Side-chain replacements in a minibinder against a Turicibacter DUF960 protein

A helix-borne tryptophan was the most distinctive residue of this site on the DUF960 domain-containing protein from Turicibacter. Nearby lay other hydrophobic helix residues and a strand close to the target's N-terminus. Every structure and outcome here was computed, with no assay behind it.

Target sequence: MQRYITSGVNEQISIDIQLFCWYCYEVVKATGKYDYLQVFELKTVGEDTQQIEHRQEVPEYNQVYQLKSINPIEQKIFIIDEGEYATMLLAEEY

Starting binder, 93 residues: QEFIIIKVKDVDDPNLHIVGALFDDFGVIAMTLYYNEKTGKLEFILFYDGRYFELKEIEDIEEVAKKNGISEEDKKVAEKAFKKIVEYYEENQ

Computed backbone of the complex, before any changes:
Amino acid sequence: MQRYITSGVNEQISIDIQLFCWYCYEVVKATGKYDYLQVFELKTVGEDTQQIEHRQEVPEYNQVYQLKSINPIEQKIFIIDEGEYATMLLAEEY
Amino acid sequence: QEFIIIKVKDVDDPNLHIVGALFDDFGVIAMTLYYNEKTGKLEFILFYDGRYFELKEIEDIEEVAKKNGISEEDKKVAEKAFKKIVEYYEENQ
């Protein structure tokens, strides 16, 4: 399966956050119980902590993570799973 | 321990390849290779506990670990991740 990011993601989301979101997606996909639309809410906590809420609708799943990052960001991103490929994009690019 | 290899491409830059080697405790250690096939440039980036360090070669990990108080165990994980990402890159040329 091929993975893509948009230029909007490349420009705005540091690679440590991108890789973490890809990892969360792979964990859920490995269960076999996953939605084509994976949602990540990115919020800053203080100056050095990235909060990431990973969720999907069907089946309902929600996990919240915090990781240290020197470039935390406020953003909403999606991973769209189309079977043979998946694309990470900003929610505003959907 | 096993690494998960994630390869990602920019939809708007066909020359850029991004390969991540992630450990199962990713919040601490990850290794990333940026490869630009137009320029031939390779950039390795070690992520450790929310900080990042640019590397040119595996030997740079020793200096980074000493200067930043990275444990011997975590240093060895970073070295293994570097080797895995290089192996992946070489196998997929």
């Amino acid at each position: 399966m091929q993975r893509y990011i948009t230029s909007g993601v490349n420009e705005q989301i540091s690679i440590d956050i991108q890789l973490f979101c890809w990892y969360c997606y792979e964990v859920v996909k490995a269960t076999g119980k996953y939605d084509y639309l994976q949602v990540f809410e990115l919020k800053t906590v203080g100056e050095d902590t990235q909060q990431i809420e990973h969720r999907q609708e069907v089946p309902e799943y929600n996990q919240v993570y915090q990781l240290k990052s020197i470039n935390p960001i406020e953003q909403k991103i999606f991973i769209i799973d189309e079977g043979e490929y998946a694309t990470m994009l900003l929610a505003e690019e959907y | 321990q096993e690494f998960i290899i994630i390869k990602v491409k920019d939809v708007d830059d066909p020359n850029l390849h991004i390969v991540g080697a992630l450990f199962d405790d990713f919040g601490v250690i990850a290794m990333t290779l940026y490869y630009n096939e137009k320029t031939g440039k390779l950039e390795f980036i070690l992520f450790y506990d929310g900080r990042y360090f640019e590397l040119k070669e595996i030997e740079d990990i020793e200096e980074v670990a000493k200067k930043n108080g990275i444990s011997e165990e975590d240093k060895k994980v970073a070295e293994k991740a570097f080797k895995k990402i290089v192996e992946y890159y070489e196998e997929n040329q």

The binder's first strand paired with the target's R3 and I5, while its sheet covered the target's I15, L19, W22 and Y23. Replacements always refer to the binder, and each round was compared with the reference, the best design up to then.

Round 1 was K7->A + D12->N. K7 grazed target R3, and D12 hydrogen-bonded to target S7. I read the prediction as a large loss for binding. No reliable pose emerged. Asparagine may have been a weaker partner for the serine, but both replacements also removed a charge.

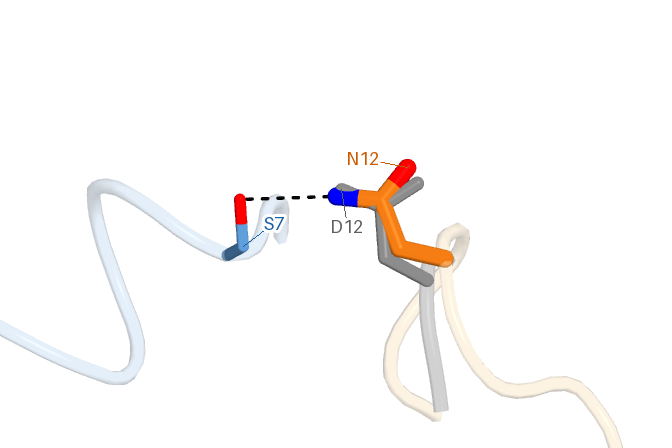
D12->N beside target S7, with the old side chain in gray, the new one in orange and target residues in blue. The close-ups each come from a single predicted structure, whose polar contacts are dashed; only those that persist from model to model count as bonds in the text.

Round 2 was D10->E + V11->K. D10 hydrogen-bonded to target S7, while V11 lay against target Y4, I5 and T6. This binder was predicted to outperform the reference, and took its place. The longer E10 reached target N10 with a hydrogen bond, a possible source of the gain. K11 kept the Y4 contact and the backbone bond to I5.

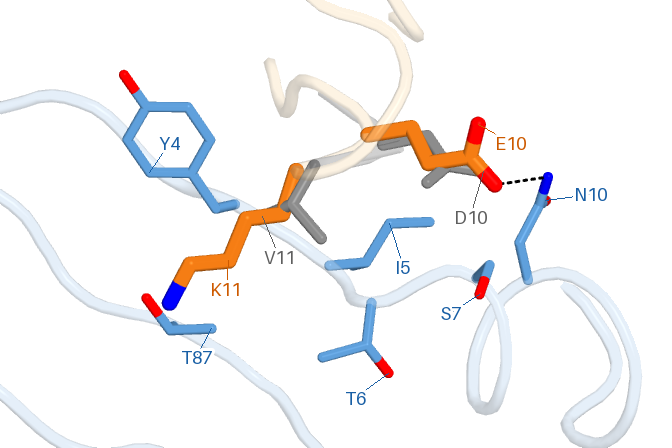
D10->E + V11->K near target Y4, I5, S7 and N10.

Round 3 was V8->M + K9->P. V8 nestled among target R3, I5 and W22, and K9 paired with the backbone of R3 and I5. With these applied, modelled binding weakened sharply, leaving no dependable pose. Proline has no backbone NH to donate, so it probably broke the strand pairing.

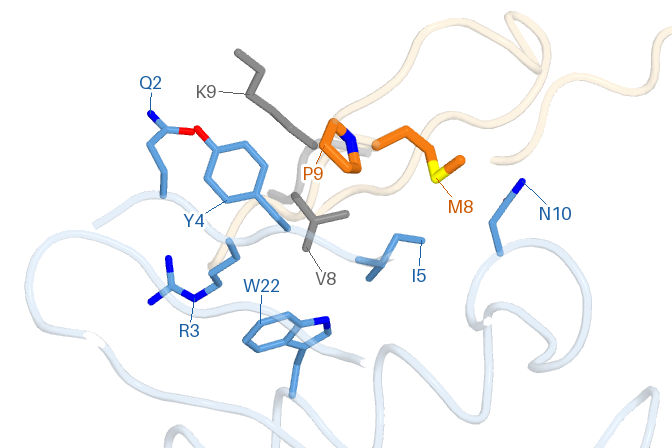
V8->M + K9->P near target R3, Y4, I5 and W22.

Round 4 was V8->Y + A30->I, changing that same valine and an alanine that brushed target L19. This sequence was predicted to bind far more loosely. The model could not place it convincingly, perhaps because the larger side chains crowded the interface.

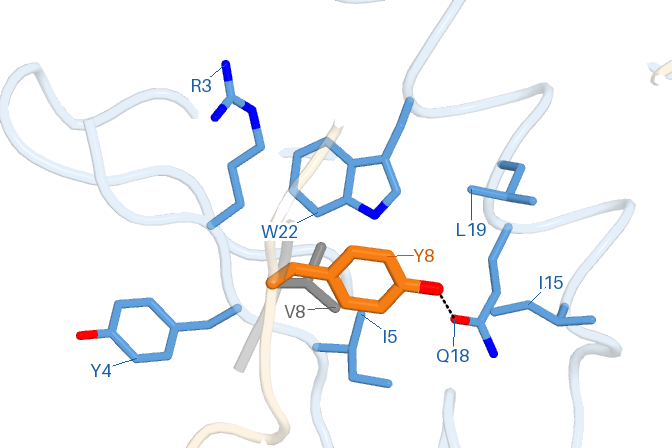
V8->Y near target R3, I5 and W22.

Round 5 was F26->G + Y89->W. F26 rested on target L67, and Y89, in a binder helix, had no lasting target contact. Introducing them raised predicted binding, and both were carried forward. G26 only skimmed target K68, W89 stayed clear of the target, and binder T32 left target I15. The contacts did not explain the gain.

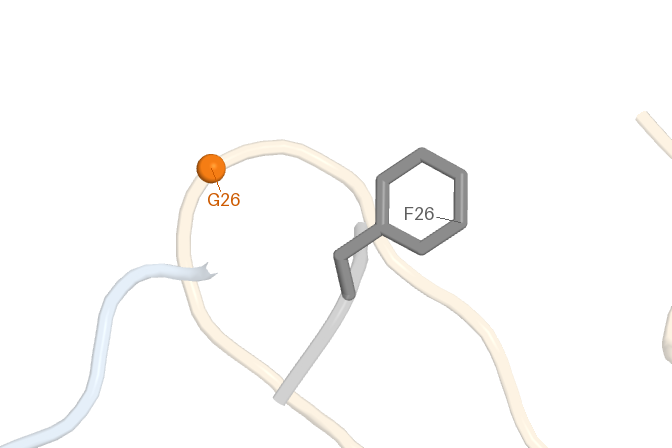
F26->G, with the old binder overlaid on the new pose and no target residue close enough to draw.

Round 6 was I4->K + E54->P. I4 leaned on target Y23, and E54 was off the interface. With this pair, the computed interaction was undermined. K4 kept Y23 and added a salt bridge to target E26, but binder Y52 lost its hold on target I15. Proline may have distorted the strand carrying Y52.

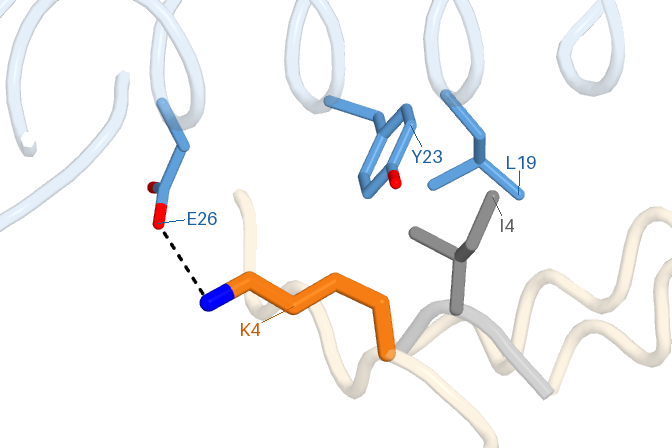
I4->K near target Y23 and E26.

Round 7 was I4->K + V8->L, at the residues touching target Y23 and target R3, I5 and W22, respectively. To my eye, the prediction was a non-event, and the reference stayed. K4 touched Y23 and E26, while L8 kept R3 and W22 but lost I5. Both seemed tolerable, unless their effects cancelled.

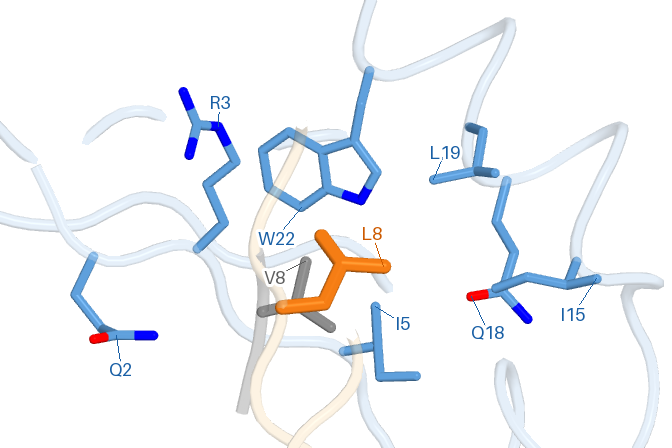
V8->L near target R3, I5 and W22.

Round 8 was L22->F + F47->Y. L22 sat against target D16, L19 and F20, and F47 against target I15 and D16. This binder fell far short of the reference in predicted binding. Y47 added a hydrogen bond to D16, but F22 made no stable contact, suggesting that the ring fitted poorly where leucine had been.

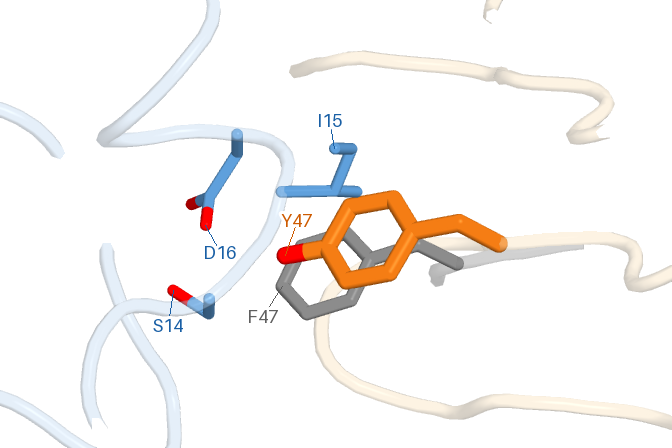
F47->Y near target I15 and D16.

Round 9 was I6->V + Y52->R. I6 touched target L19 and W22, while Y52 covered target I15 and hydrogen-bonded to its backbone. Once these were applied, modelled binding dropped steeply. V6 traded L19 for target R3, and R52 disengaged. Less hydrophobic cover on the target helix was a likely cause.

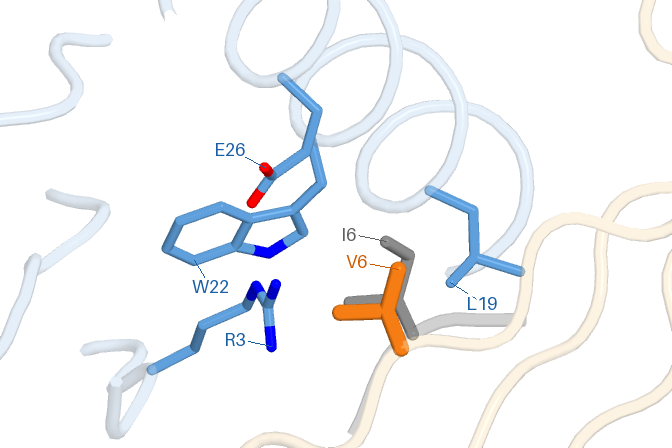
I6->V near target R3, L19 and W22.

Round 10 was I18->V + V28->I. I18 lightly touched target I5 and N10, and V28 met target D16. The resulting sequence was expected to bind much less tightly. V18 lost contact, and I28 lay against target F20 and L67 instead. Even single-carbon changes may have upset how the sheet sat.

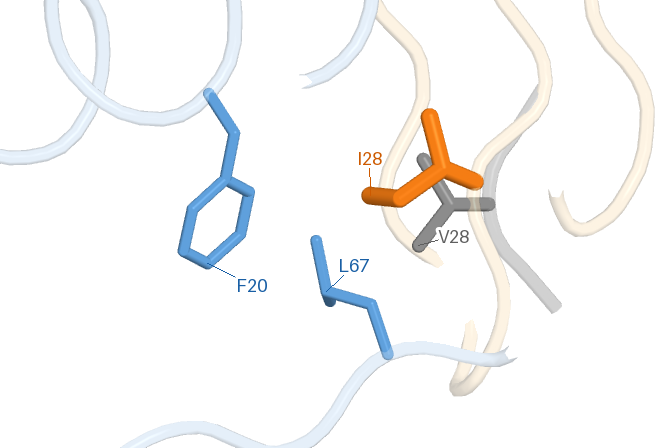
V28->I near target F20 and L67, with the old binder overlaid on the new pose.

Round 11 was E10->N + G20->A. E10 contacted target S7 and N10, bonding to the S7 backbone, and G20 was just within reach of target L19. Introducing these lowered predicted binding greatly. The shorter, neutral asparagine lost that bond. A20 pressed on L19, possibly as a wedge, since binder L22 lost target F20.

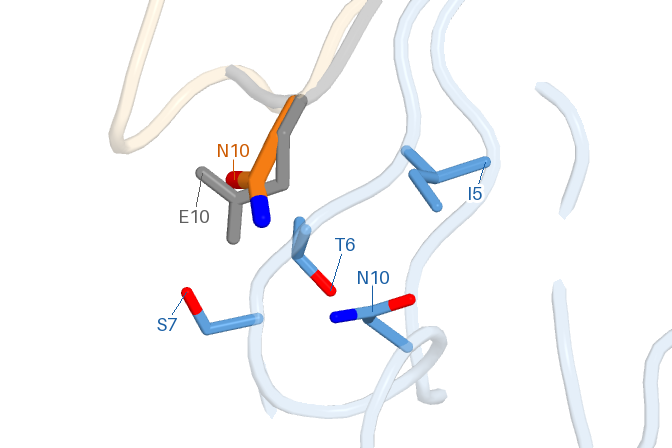
E10->N near target T6, S7 and N10.

Round 12 was I18->V + F47->Y, at the light contact with target I5 and N10 and the ring on target I15 and D16. The computed interaction was badly undermined. Again V18 lost contact and Y47 bonded to D16. The added bond did not rescue the pair, though neither replacement was tested alone.

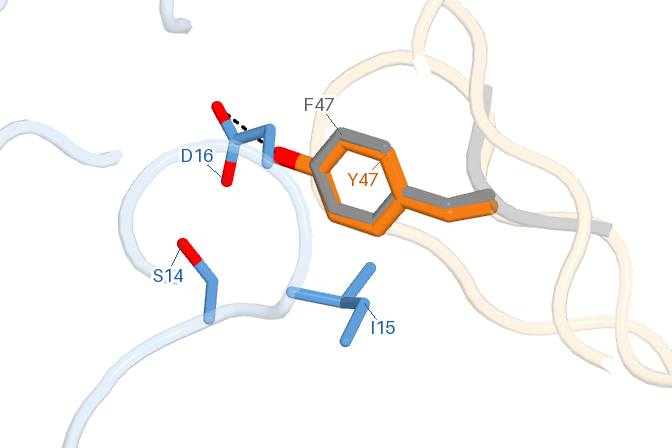
F47->Y beside target S14, I15 and D16.

Round 13 was V8->P + L22->K, changing the valine against target W22 and the leucine on target D16, L19 and F20. I took the prediction as a heavy loss. The pose moved, K22 made no lasting contact, and binder K9 lost its backbone bond to target R3. Proline probably disrupted the pairing strand.

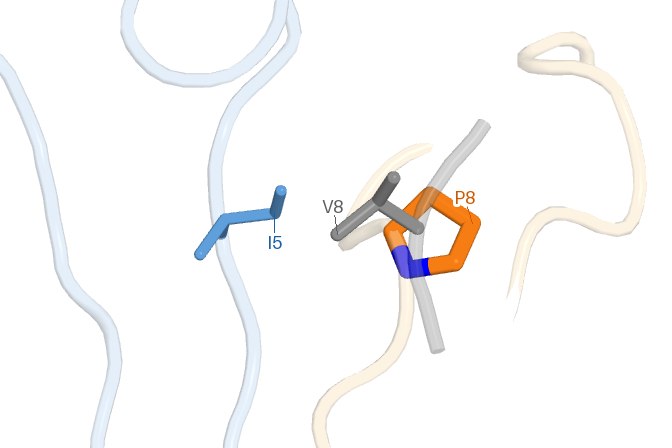
V8->P near target I5, with the old binder overlaid on the new pose.

Round 14 was K11->D + G20->A. K11 lay on target Y4 and bonded to the I5 backbone, while G20 grazed target L19. This binder was predicted to underperform the reference. D11 detached, A20 met L19, and the pose shifted, pulling binder I6 off target L19 and W22. Short, charged aspartate was probably a poor partner for the Y4 ring.

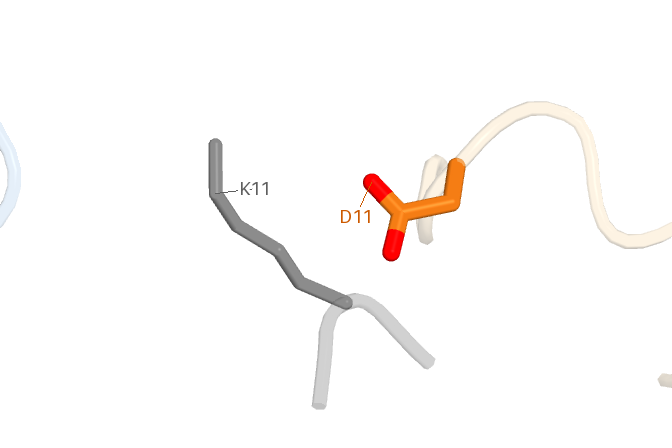
K11->D, with the old binder overlaid on the new pose and no target residue near enough to draw.

Round 15 was K9->A + L22->K. K9 touched target Q2 and Y4 alongside its backbone pairing, and L22 touched target D16, L19 and F20. With both applied, modelled binding weakened greatly. In a shifted pose, A9 lost Q2 and the bond to target R3, and K22 again disengaged. Lysine likely suited that largely hydrophobic patch poorly.

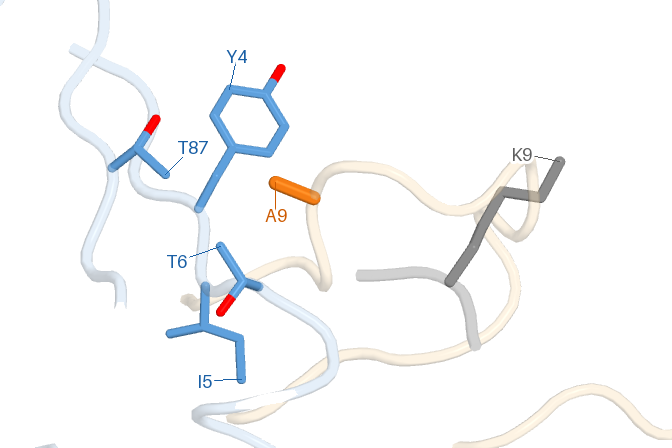
K9->A near target Y4 and I5, with the old binder overlaid on the new pose.

Round 16 was K7->R + G26->A. K7 skimmed target Q2 and R3, and G26 skimmed target K68. This sequence was predicted to bind far more weakly. R7 still grazed R3, A26 had no stable contact, and binder I6 lost target L19. These modest changes hardly explained so large a drop.

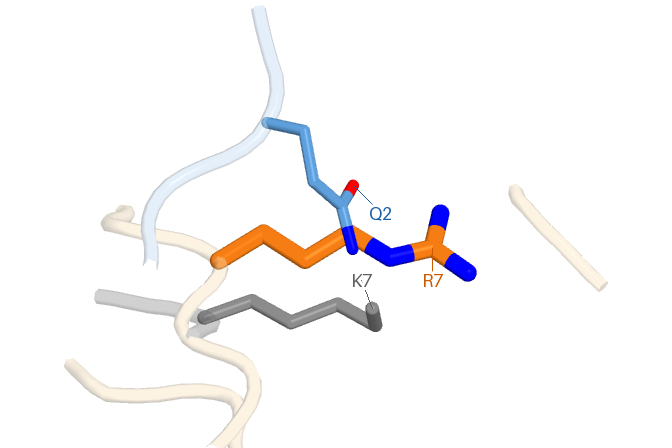
K7->R near target Q2.

Round 17 was K9->F + A21->P. K9 held target Q2, Y4 and the paired backbone, while A21 brushed target L19. Introducing them cut predicted binding severely. The pose moved, F9 lost Q2 and the bond to target R3, and P21 lost contact. Proline may have deformed the binder's second strand.

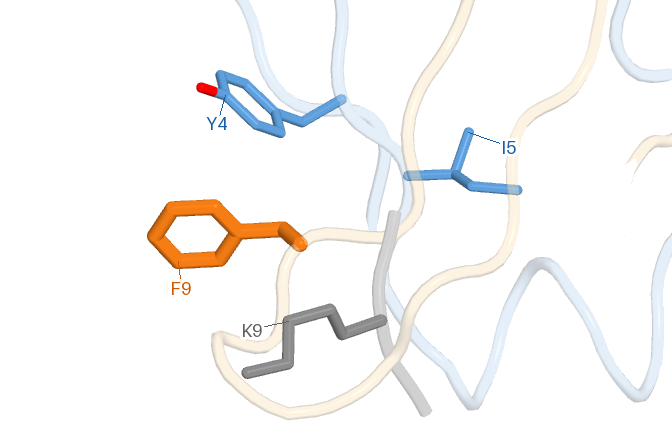
K9->F near target Y4 and I5, with the old binder overlaid on the new pose.

Round 18 was E10->S + K11->A, at the residues engaging target S7 and N10 and target Y4 and I5, respectively. The computed interaction suffered heavily. A11 preserved the lysine's contacts, but S10 lost the S7 bond and binder Y52 left target I15. As with asparagine, position 10 may have lacked glutamate's reach or charge.

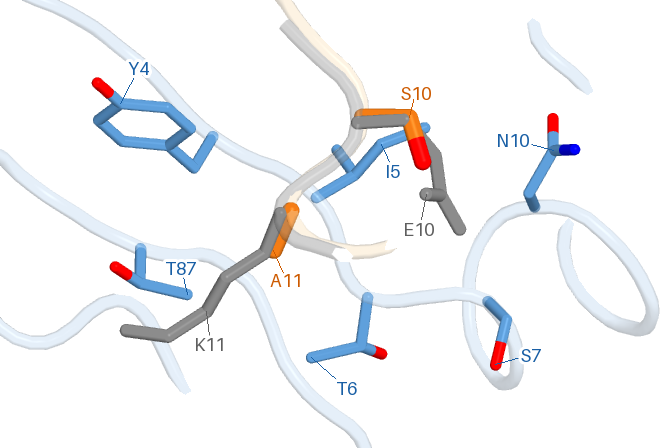
E10->S + K11->A near target Y4, I5, S7 and N10.

Round 19 was I4->K + D24->P. I4 rested on target Y23, and D24 sat in a loop with no consistent target contact. As I read it, this was a large predicted gain, and it became the reference. K4 kept Y23 and P24 stayed off the target, while binder I6, V8 and E10 gained target R3, Y4 and T6, respectively. Binder D12 lost its bond to target S7, and binder L22 left target L19 and F20. Since earlier pairs containing I4->K brought no gain, proline may have helped by stiffening the loop, but it was never tested alone.

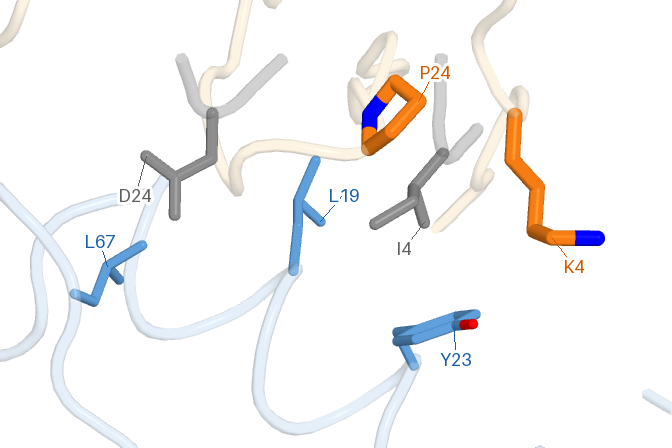
I4->K + D24->P near target L19, Y23 and L67.

That design was the best overall, predicted to bind far better than the start with a confidently modelled interface. It carried I4->K + D10->E + V11->K + D24->P + F26->G + Y89->W.

Final sequence: QEFKIIKVKEKDDPNLHIVGALFPDGGVIAMTLYYNEKTGKLEFILFYDGRYFELKEIEDIEEVAKKNGISEEDKKVAEKAFKKIVEYWEENQ

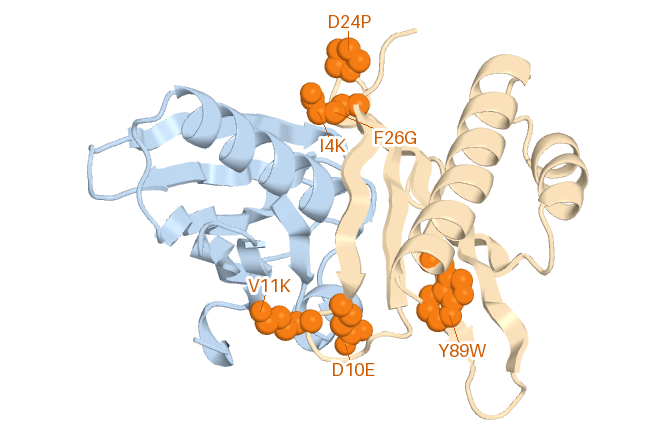
The whole final complex, with the target pale blue, the binder pale orange and side chains that differ from the start as orange spheres.

For this target, the predictions favored an unbroken binder strand pairing with the target's R3 and I5. Along it, they favored isoleucine at 6 and a modest aliphatic residue at 8 against target W22, lysines at 9 and 11 over target Y4, and glutamate at 10 reaching target S7. Position 4 accepted isoleucine or lysine against target Y23. Across the sheet, they favored keeping binder I18, L22, V28, F47 and Y52 over the target helix, with glycine at 20 and 26 and proline at loop position 24.

With the caveat that every replacement came paired, the predictions argued against proline within strands, tyrosine at 8, shorter side chains at 10, and lysine or phenylalanine at 22. An added hydrogen bond or salt bridge was not enough when packing elsewhere was lost.